User: Which surface of the target does this nanobody cover? The target is a stress-response A/B barrel domain-containing protein from Actinomycetota.

Target: MLNHVVLMKFSDPGDAPVARDLLEGLKDRIGQIRELTVGLDTTGSALSYDLCLVTVHESADDLRGYQDHPAHLEVAGWIRPRLAARAVVDHES

Starting nanobody: QVQLVESGGGLVQAGGSLRLSCAASGRTSGIYTMGWFRRAPGKEREFVATILVFSGRTIYTDSVKGRFTISRDHAKNTVSLQMNSLRPEDTAVYYCAAQARYHDSSGGEFQDYWGQGTRVTVSA

Co-folded model of the target and the binder:
């Protein structure tokens, strides 16, 4: 299983709960997602991001299919201009 | 490649209603979001509402929730903003915006489009 882990920091932290709700909606719309979790940061330290997204996929092809899906495209389109920073780790488990 | 034209602005008394409309023309098949921003005198442009084209989901800024409704007429590539219970603080130039991606040989560049704006004045 391929784990796609994304950390997001928003220019306006109030946008993080909106992004969480949008991202949570993807699970039922995109068949290439095996698991999806979204967490909001609760500590607020100097090194903290605002949101953690974890999606689990059967393969790298499924991850690519997820990222190109119209439902993902429109959600990413809303989120992308509101980000101050983004980091990604892709790992097998 | 996409042109956005707003209409429906004007002068209205507080508590009144207006309906803004935005017609998209050109290469509209690649549009994946449409929405509204506004710029009040002396302020920065702020987000008002977005509709996600694929899912139909809508997002609103907090100050307009429950008063404004964004909707899209798929057949005419038109997005509307129904503005009810208007307040003097809603006075602004309202801009239609769209985000698009086109599947051409250049790899599908993301593009942002803006209308010229329509003025809304809400009198006390």
């Amino acid at each position: 299983m391929l784990n796609h882990v994304v950390l997001m920091k928003f220019s306006d932290p109030g946008d993080a709960p909106v992004a969480r709700d949008l991202l949570e909606g993807l699970k039922d719309r995109i068949g290439q997602i095996r698991e999806l979790t979204v967490g909001l940061d609760t500590t607020g330290s100097a090194l903290s991001y605002d949101l953690c997204l974890v999606t689990v996929h059967e393969s790298a092809d499924d991850l690519r299919g997820y990222q190109d899906h119209p439902a993902h495209l429109e959600v990413a389109g809303w989120i992308r201009p509101r980000l101050a920073a983004r980091a990604v780790v892709d790992h097998e488990s | 490649q996409v042109q956005l034209v707003e209409s429906g602005g004007g002068l209205v008394q507080a508590g009144g209603s207006l309906r803004l409309s935005c017609a998209a023309s050109g290469r509209t098949s690649g549009i994946y979001t449409m929405g509204w921003f506004r710029r009040a005198p002396g302020k920065e442009r702020e987000f008002v509402a977005t509709i996600l084209v694929f899912s139909g989901r809508t997002i609103y800024t907090d100050s307009v929730k429950g008063r404004f409704t964004i909707s899209r007429d798929h057949a005419k590539n038109t997005v509307s903003l129904q503005m009810n219970s208007l307040r003097p603080e809603d006075t602004a130039v309202y801009y239609c915006a769209a985000q698009a991606r086109y599947h051409d040989s250049s790899g599908g560049e993301f593009q942002d489009y803006w209308g010229q704006g329509t003025r809304v004045t809400v009198s006390a």

Model: It covers a mostly helical patch, from target His69 to Arg80, plus the area around Leu22. Its CDR1 and CDR2 loops gather at target Glu74, CDR2 also reaches Leu22 and Trp78, and CDR3 lies over Leu73, Gly77 and Arg80. All structures and binding outcomes here are computed predictions, not assay measurements. Numbering is sequential along each chain, and "the template" means the best design so far.

User: What's T50V likely to do to binding?

Model: Likely nothing, so the template stays. Binder Thr50 in CDR2 rests against target Trp78, while valine only grazes it, suggesting that this contact can loosen at little cost.

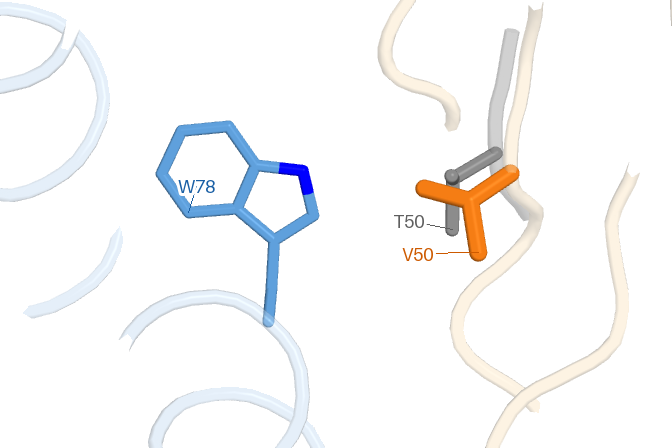
T50V beside target Trp78, with the old side chain gray, the new one orange and the target's residues blue. The close-ups each come from a single predicted structure, whose polar contacts are dashed; some don't hold up in repeat predictions, and the text doesn't count them.

User: Can I order V53L without worrying about losing binding?

Model: Yes, predicted binding improves, and this mutant becomes the template. Either CDR2 residue hydrogen-bonds to target Glu74 through its backbone, so the local contacts don't explain the gain. Elsewhere, binder Arg101 gains a hydrogen bond to the target backbone at Gln67, and binder Gln99 loses one at Gly77.

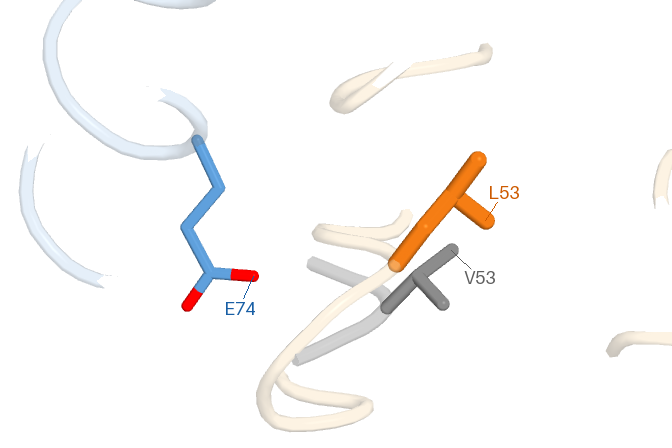
V53L beside target Glu74.

User: Is complex formation favoured or disfavoured by I59F?

Model: Strongly disfavoured in the prediction. Binder Ile59 in CDR2 sits against target Leu22 and Trp78. Phenylalanine also reaches target Val18, but other contacts disappear, including binder Thr50 with Trp78 and binder Tyr32 with target Pro70. The larger ring may unseat its neighbours.

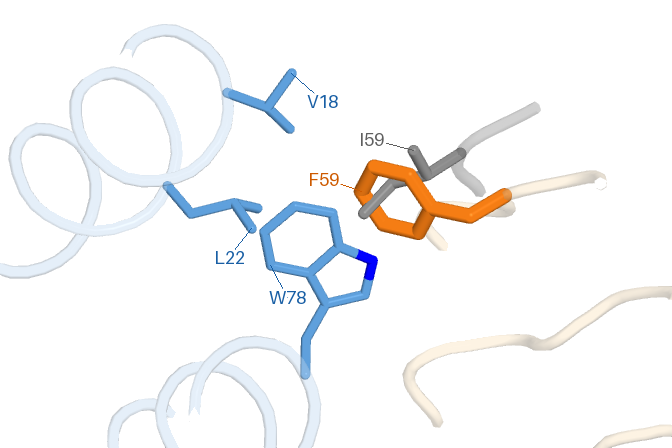
I59F with target Val18, Leu22 and Trp78.

User: Is T33L expected to be affinity-enhancing or affinity-reducing?

Model: Expected to be neither, so it isn't kept. Binder Thr33 in CDR1 hydrogen-bonds to the backbone of target Glu74 and touches Gly77. Leucine has no hydroxyl for that bond but covers both Gly77 and Trp78, perhaps an even trade.

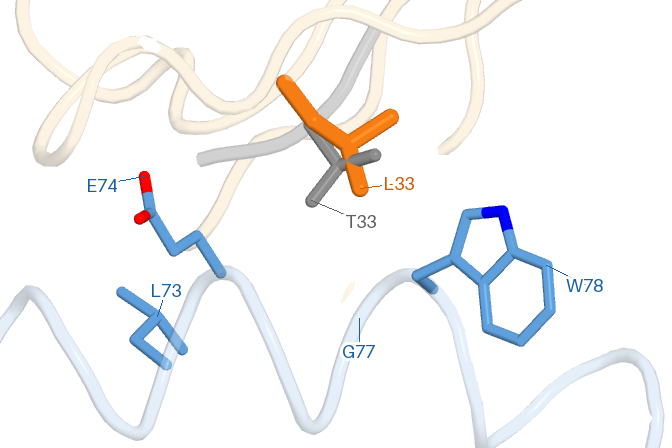
T33L with target Leu73, Glu74, Gly77 and Trp78.

User: Rate F54Y+I59T: helps, hurts, or neutral?

Model: Predicted to hurt badly, leaving no reliable placement for the nanobody. In the template's CDR2, Phe54 covers target His69, Pro70, Ala71 and Glu74, and Ile59 covers target Leu22 and Trp78. Both changes add hydroxyls that may be costly to bury, but their effects can't be separated.

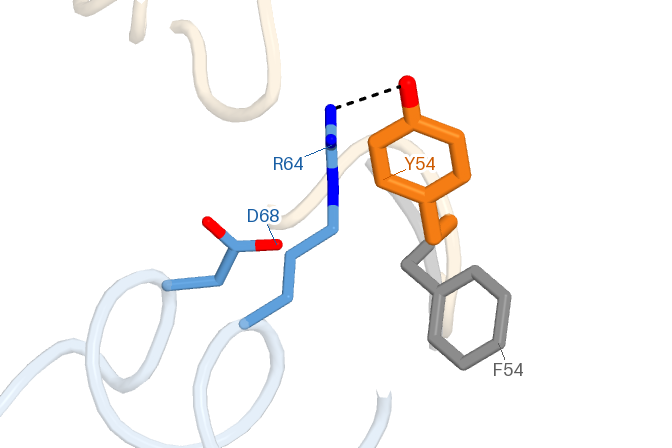
F54Y with target Arg64 and Asp68, the old binder overlaid on the new pose.

User: Does T33D reduce binding to the target?

Model: Yes, predicted binding falls sharply, and the pose becomes uncertain. Binder Thr33 lies by target Glu74 and Gly77, where aspartate would plausibly bury a negative charge near another one.

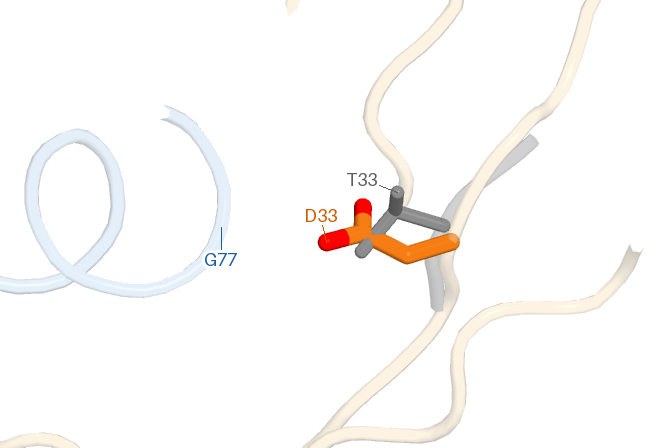
T33D with target Gly77, the old binder overlaid on the new pose.

User: What's R57I+R101Y likely to do to binding?

Model: Likely enhance it, and both changes join V53L in the template. In CDR2, Arg57 leaned on target Leu22, whereas isoleucine only brushes Leu22 and Arg29. In CDR3, Tyr101 keeps the contact with target Leu73 but gives up arginine's salt bridge to Asp68 and hydrogen bond to Gln67. Binder Asp112 gains a salt bridge to target Arg80. Removing positive charge near target Arg29 may help, though neither change can be credited alone.

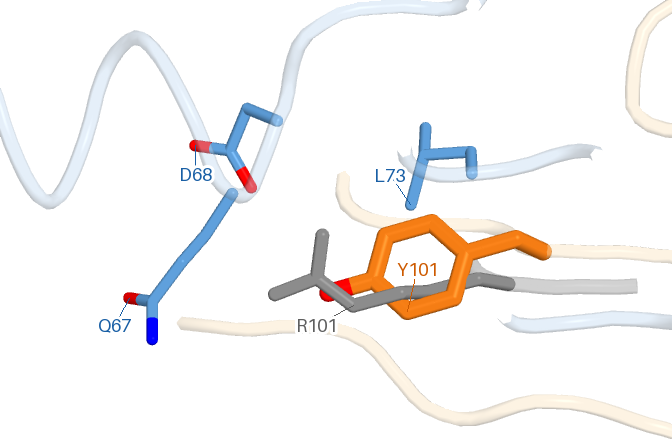
R101Y with target Gln67, Asp68 and Leu73.

User: Can I order I59Y without risking binding?

Model: No, binding likely drops steeply. Binder Ile59's fit against target Leu22 and Trp78 gives way to an uncertain pose. As with phenylalanine, the ring may be too bulky.

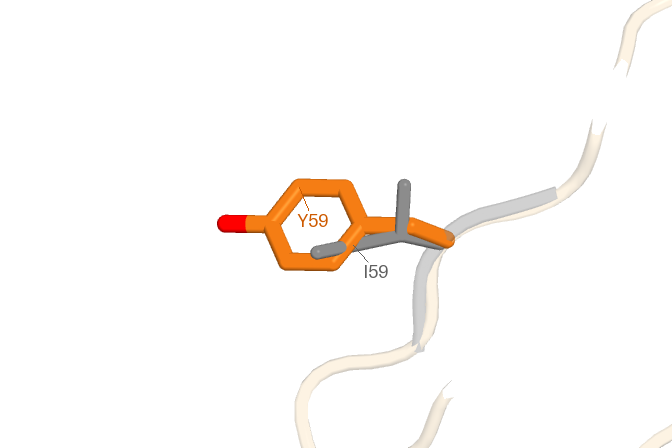
I59Y, the old binder overlaid on the new pose, with no target residue near enough to draw.

User: Is complex formation favoured or disfavoured by F110W?

Model: Favoured, by prediction, and this mutant is the new template. Both CDR3 side chains lie on target Leu73, Ala76, Gly77 and Arg80. The small alanine and glycine leave a shallow stretch of helix, which tryptophan's broader ring probably covers more fully.

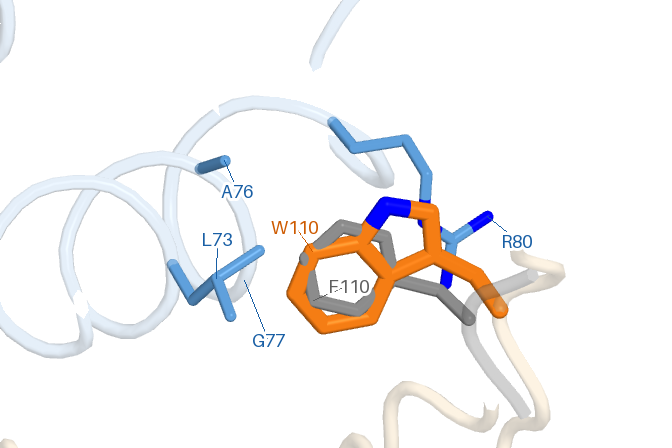
F110W with target Leu73, Ala76, Gly77 and Arg80.

User: Is L52Q+Y101N expected to enhance or reduce affinity?

Model: Expected to reduce it greatly, with no dependable pose. In the template, CDR2's Leu52 rests on target Glu74 and CDR3's Tyr101 on target Leu73. Polar amides may replace that packing poorly, and either change could be responsible.

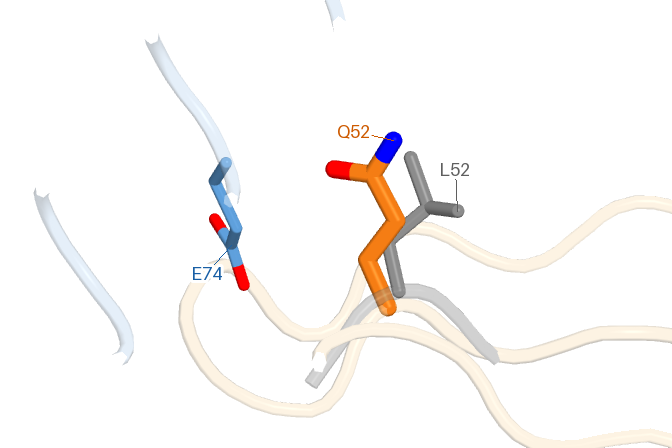
L52Q with target Glu74, the old binder overlaid on the new pose.

User: Rate T33Y: helps, hurts, or neutral?

Model: It hurts modelled binding severely. Binder Thr33 fits against target Glu74 and Gly77. Tyrosine meets target Trp78 instead, and binder Thr50 loses its contact there. Since leucine is tolerated, the ring probably exceeds the available room.

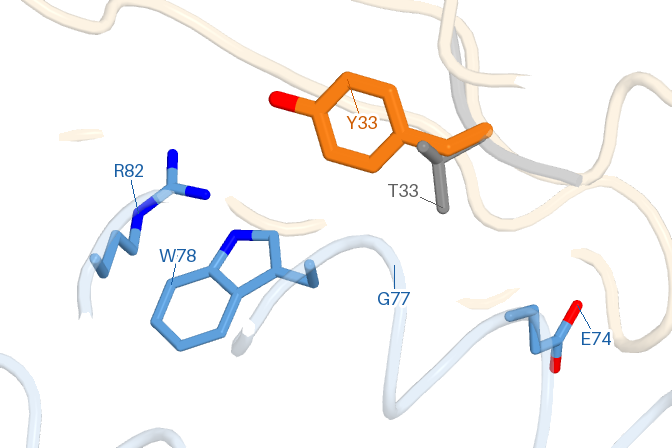
T33Y with target Glu74, Gly77, Trp78 and Arg82.

User: Does T50S+H103Y reduce binding?

Model: No, predicted binding holds, and the template is unchanged. Binder Ser50 hydrogen-bonds to target Trp78 in place of threonine's packing, and CDR3's Tyr103 hydrogen-bonds to target Asp68, which histidine hardly reached. The new bonds may only repay the cost of displacing water.

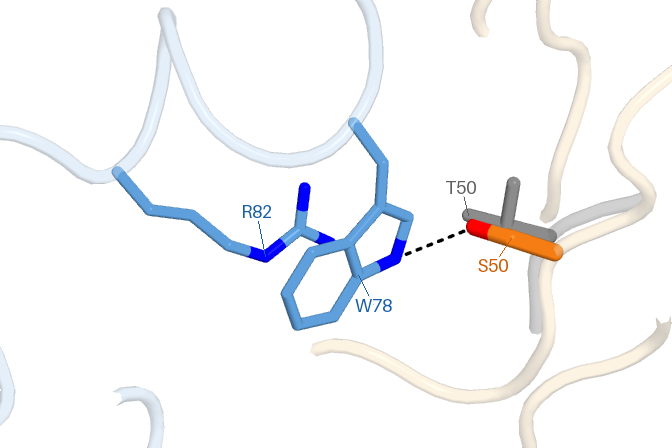
T50S with target Trp78 and Arg82.

User: What's W110D likely to do to binding?

Model: Likely diminish it greatly. Binder Asp110 forms a salt bridge with target Arg80 but abandons tryptophan's coverage of Leu73, Ala76 and Gly77. A charge pair apparently can't replace that broad nonpolar contact.

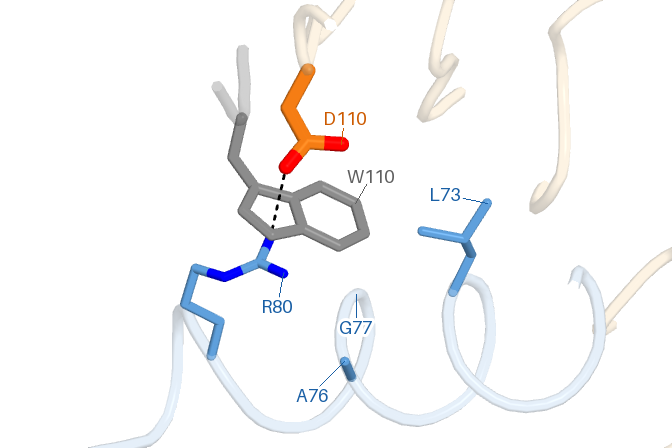
W110D with target Leu73, Ala76, Gly77 and Arg80.

User: Can I order L52V+D112N without worrying about binding?

Model: No, a large drop is expected, and the nanobody's placement is unclear. Valine shortens binder Leu52, which touches target Glu74, while asparagine removes the charge that binder Asp112 in CDR3 pairs with target Arg80. Either loss, or both, could matter.

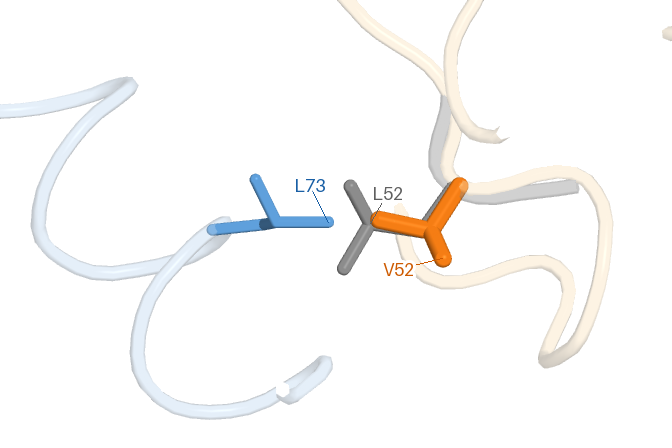
L52V with target Leu73, the old binder overlaid on the new pose.

User: Is complex formation favoured or disfavoured by S55M?

Model: Predicted to be disfavoured. Binder Ser55 in CDR2 hydrogen-bonds to target Glu74 through both backbone and hydroxyl. Methionine keeps the backbone bond and touches target Arg29, Ala71 and Glu74, while binder Phe54 loses its packing on Glu74. The added surface seems not to make up for the missing polar bond.

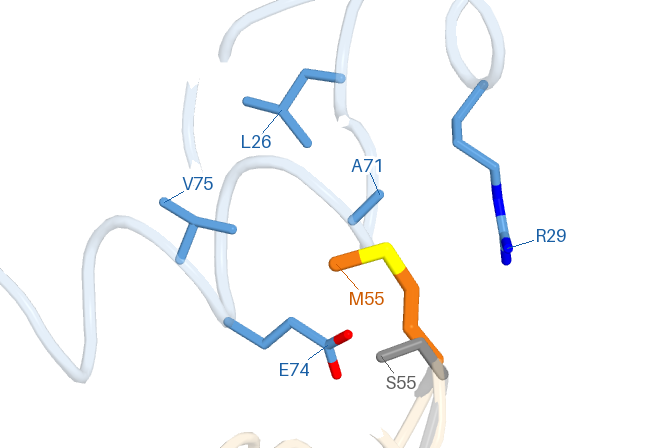
S55M with target Leu26, Arg29, Ala71, Glu74 and Val75.

User: Is S55R expected to be affinity-enhancing or affinity-reducing?

Model: Expected to be neither, so serine stays. Binder Arg55 keeps the backbone bond to target Glu74, forms a salt bridge with it and hydrogen-bonds to the backbone of target Gly25. Unlike methionine, it offers Glu74 a polar side chain, though lying against the target's positive Arg29 may cancel any gain.

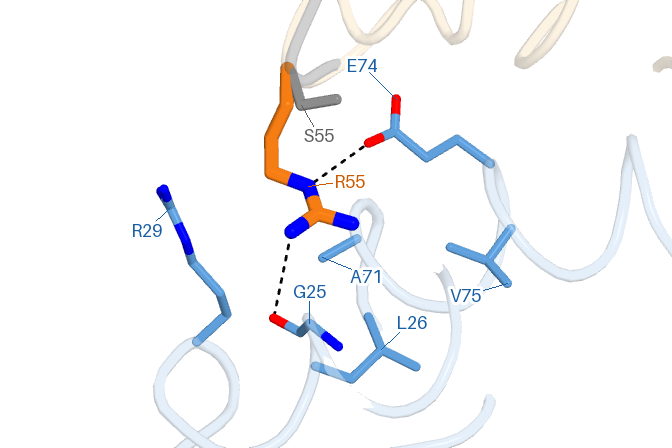
S55R with target Gly25, Leu26, Arg29, Ala71, Glu74 and Val75.

User: Rate L52N: helps, hurts, or neutral?

Model: It hurts a great deal in the prediction, and no trustworthy pose emerges. Binder Leu52 lies against target Glu74, and this lone change suggests that its nonpolar bulk helps seat CDR2 around the glutamate.

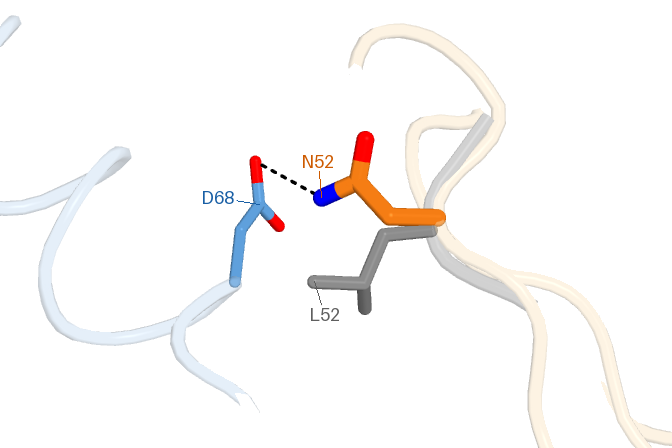
L52N with target Asp68, the old binder overlaid on the new pose.

User: Does I59F reduce binding on the current template?

Model: Yes, it reduces predicted binding, though less drastically than on the earlier template. Binder Phe59 again adds target Val18 to Leu22 and Trp78, and binder Thr50 again loses Trp78. Binder Leu52 now picks up contact with Trp78, which may soften the loss.

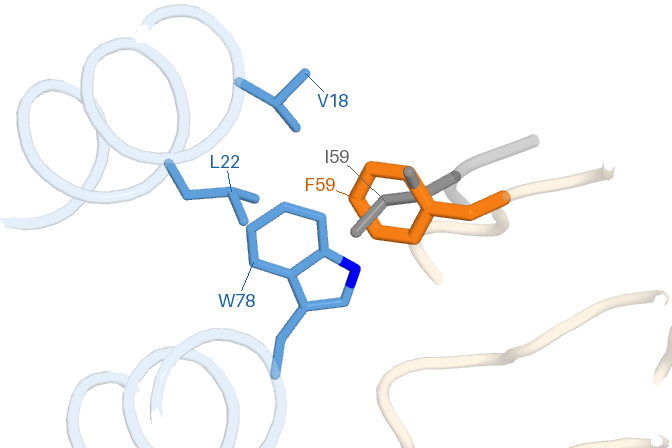
I59F with target Val18, Leu22 and Trp78.

User: What's L53I+I59R likely to do to binding?

Model: Likely diminish it sharply, leaving the pose unresolved. Binder Leu53 bonds to target Glu74 through its backbone, which isoleucine could also do. Replacing binder Ile59 with arginine puts a charge by the target's nonpolar Leu22 and Trp78, the more plausible cause, although this mutant doesn't isolate it.

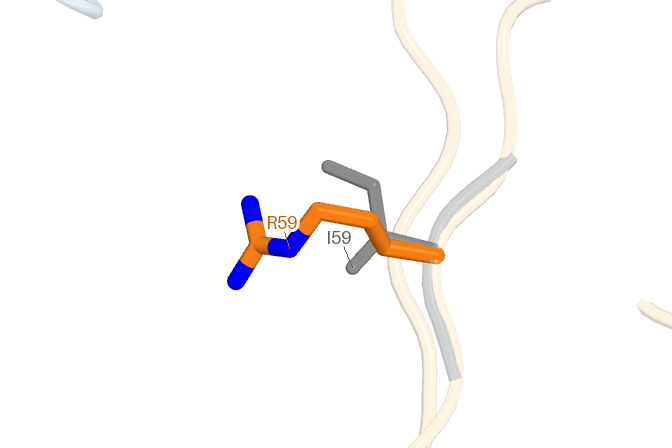
I59R, the old binder overlaid on the new pose, with no target residue near enough to draw.

User: Which design comes out best overall?

Model: The template carrying V53L+R57I+R101Y+F110W. It is predicted to bind far better than the start, with a confidently modelled interface.

Its sequence: QVQLVESGGGLVQAGGSLRLSCAASGRTSGIYTMGWFRRAPGKEREFVATILLFSGITIYTDSVKGRFTISRDHAKNTVSLQMNSLRPEDTAVYYCAAQAYYHDSSGGEWQDYWGQGTRVTVSA

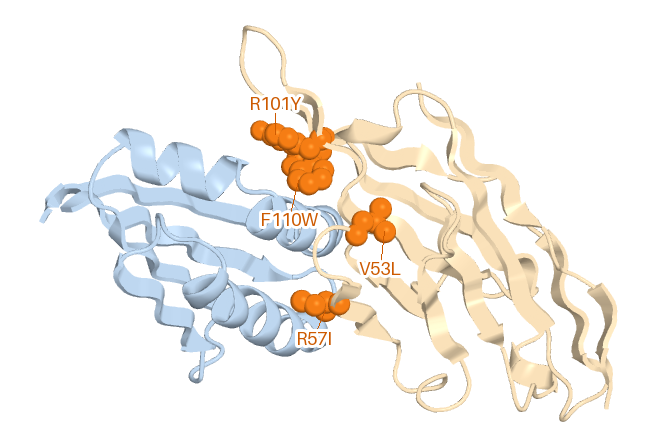
The whole final complex, target pale blue and binder pale orange, with side chains that differ from the start as orange spheres.

User: What does this target want from a binder?

Model: The predictions favour a CDR2 wrapped around target Glu74, with backbone hydrogen bonds from binder Leu53, Phe54 and Ser55 and packing from Leu52 and Phe54. Leucine outperforms valine at binder position 53, and position 55 does best with a side chain that can bond to the glutamate, serine or arginine.

On either side they favour well-fitted nonpolar surfaces: binder Ile59 on target Leu22 and Trp78, and a broad aromatic, binder Trp110, over target Leu73, Ala76, Gly77 and Arg80. Binder Ile57 and Tyr101 are preferred as a pair over the arginines, accompanied by a salt bridge from binder Asp112 to target Arg80. Binder position 50 tolerates the small alternatives tried, and 33 accepts threonine or leucine.

They argue against aromatic rings at binder position 59, aspartate or tyrosine at 33, asparagine at 52, methionine at 55 and aspartate at 110. Polar residues at 59, other replacements at 52, tyrosine at 54 and asparagine at 101 or 112 also look risky, though that evidence comes only from paired changes.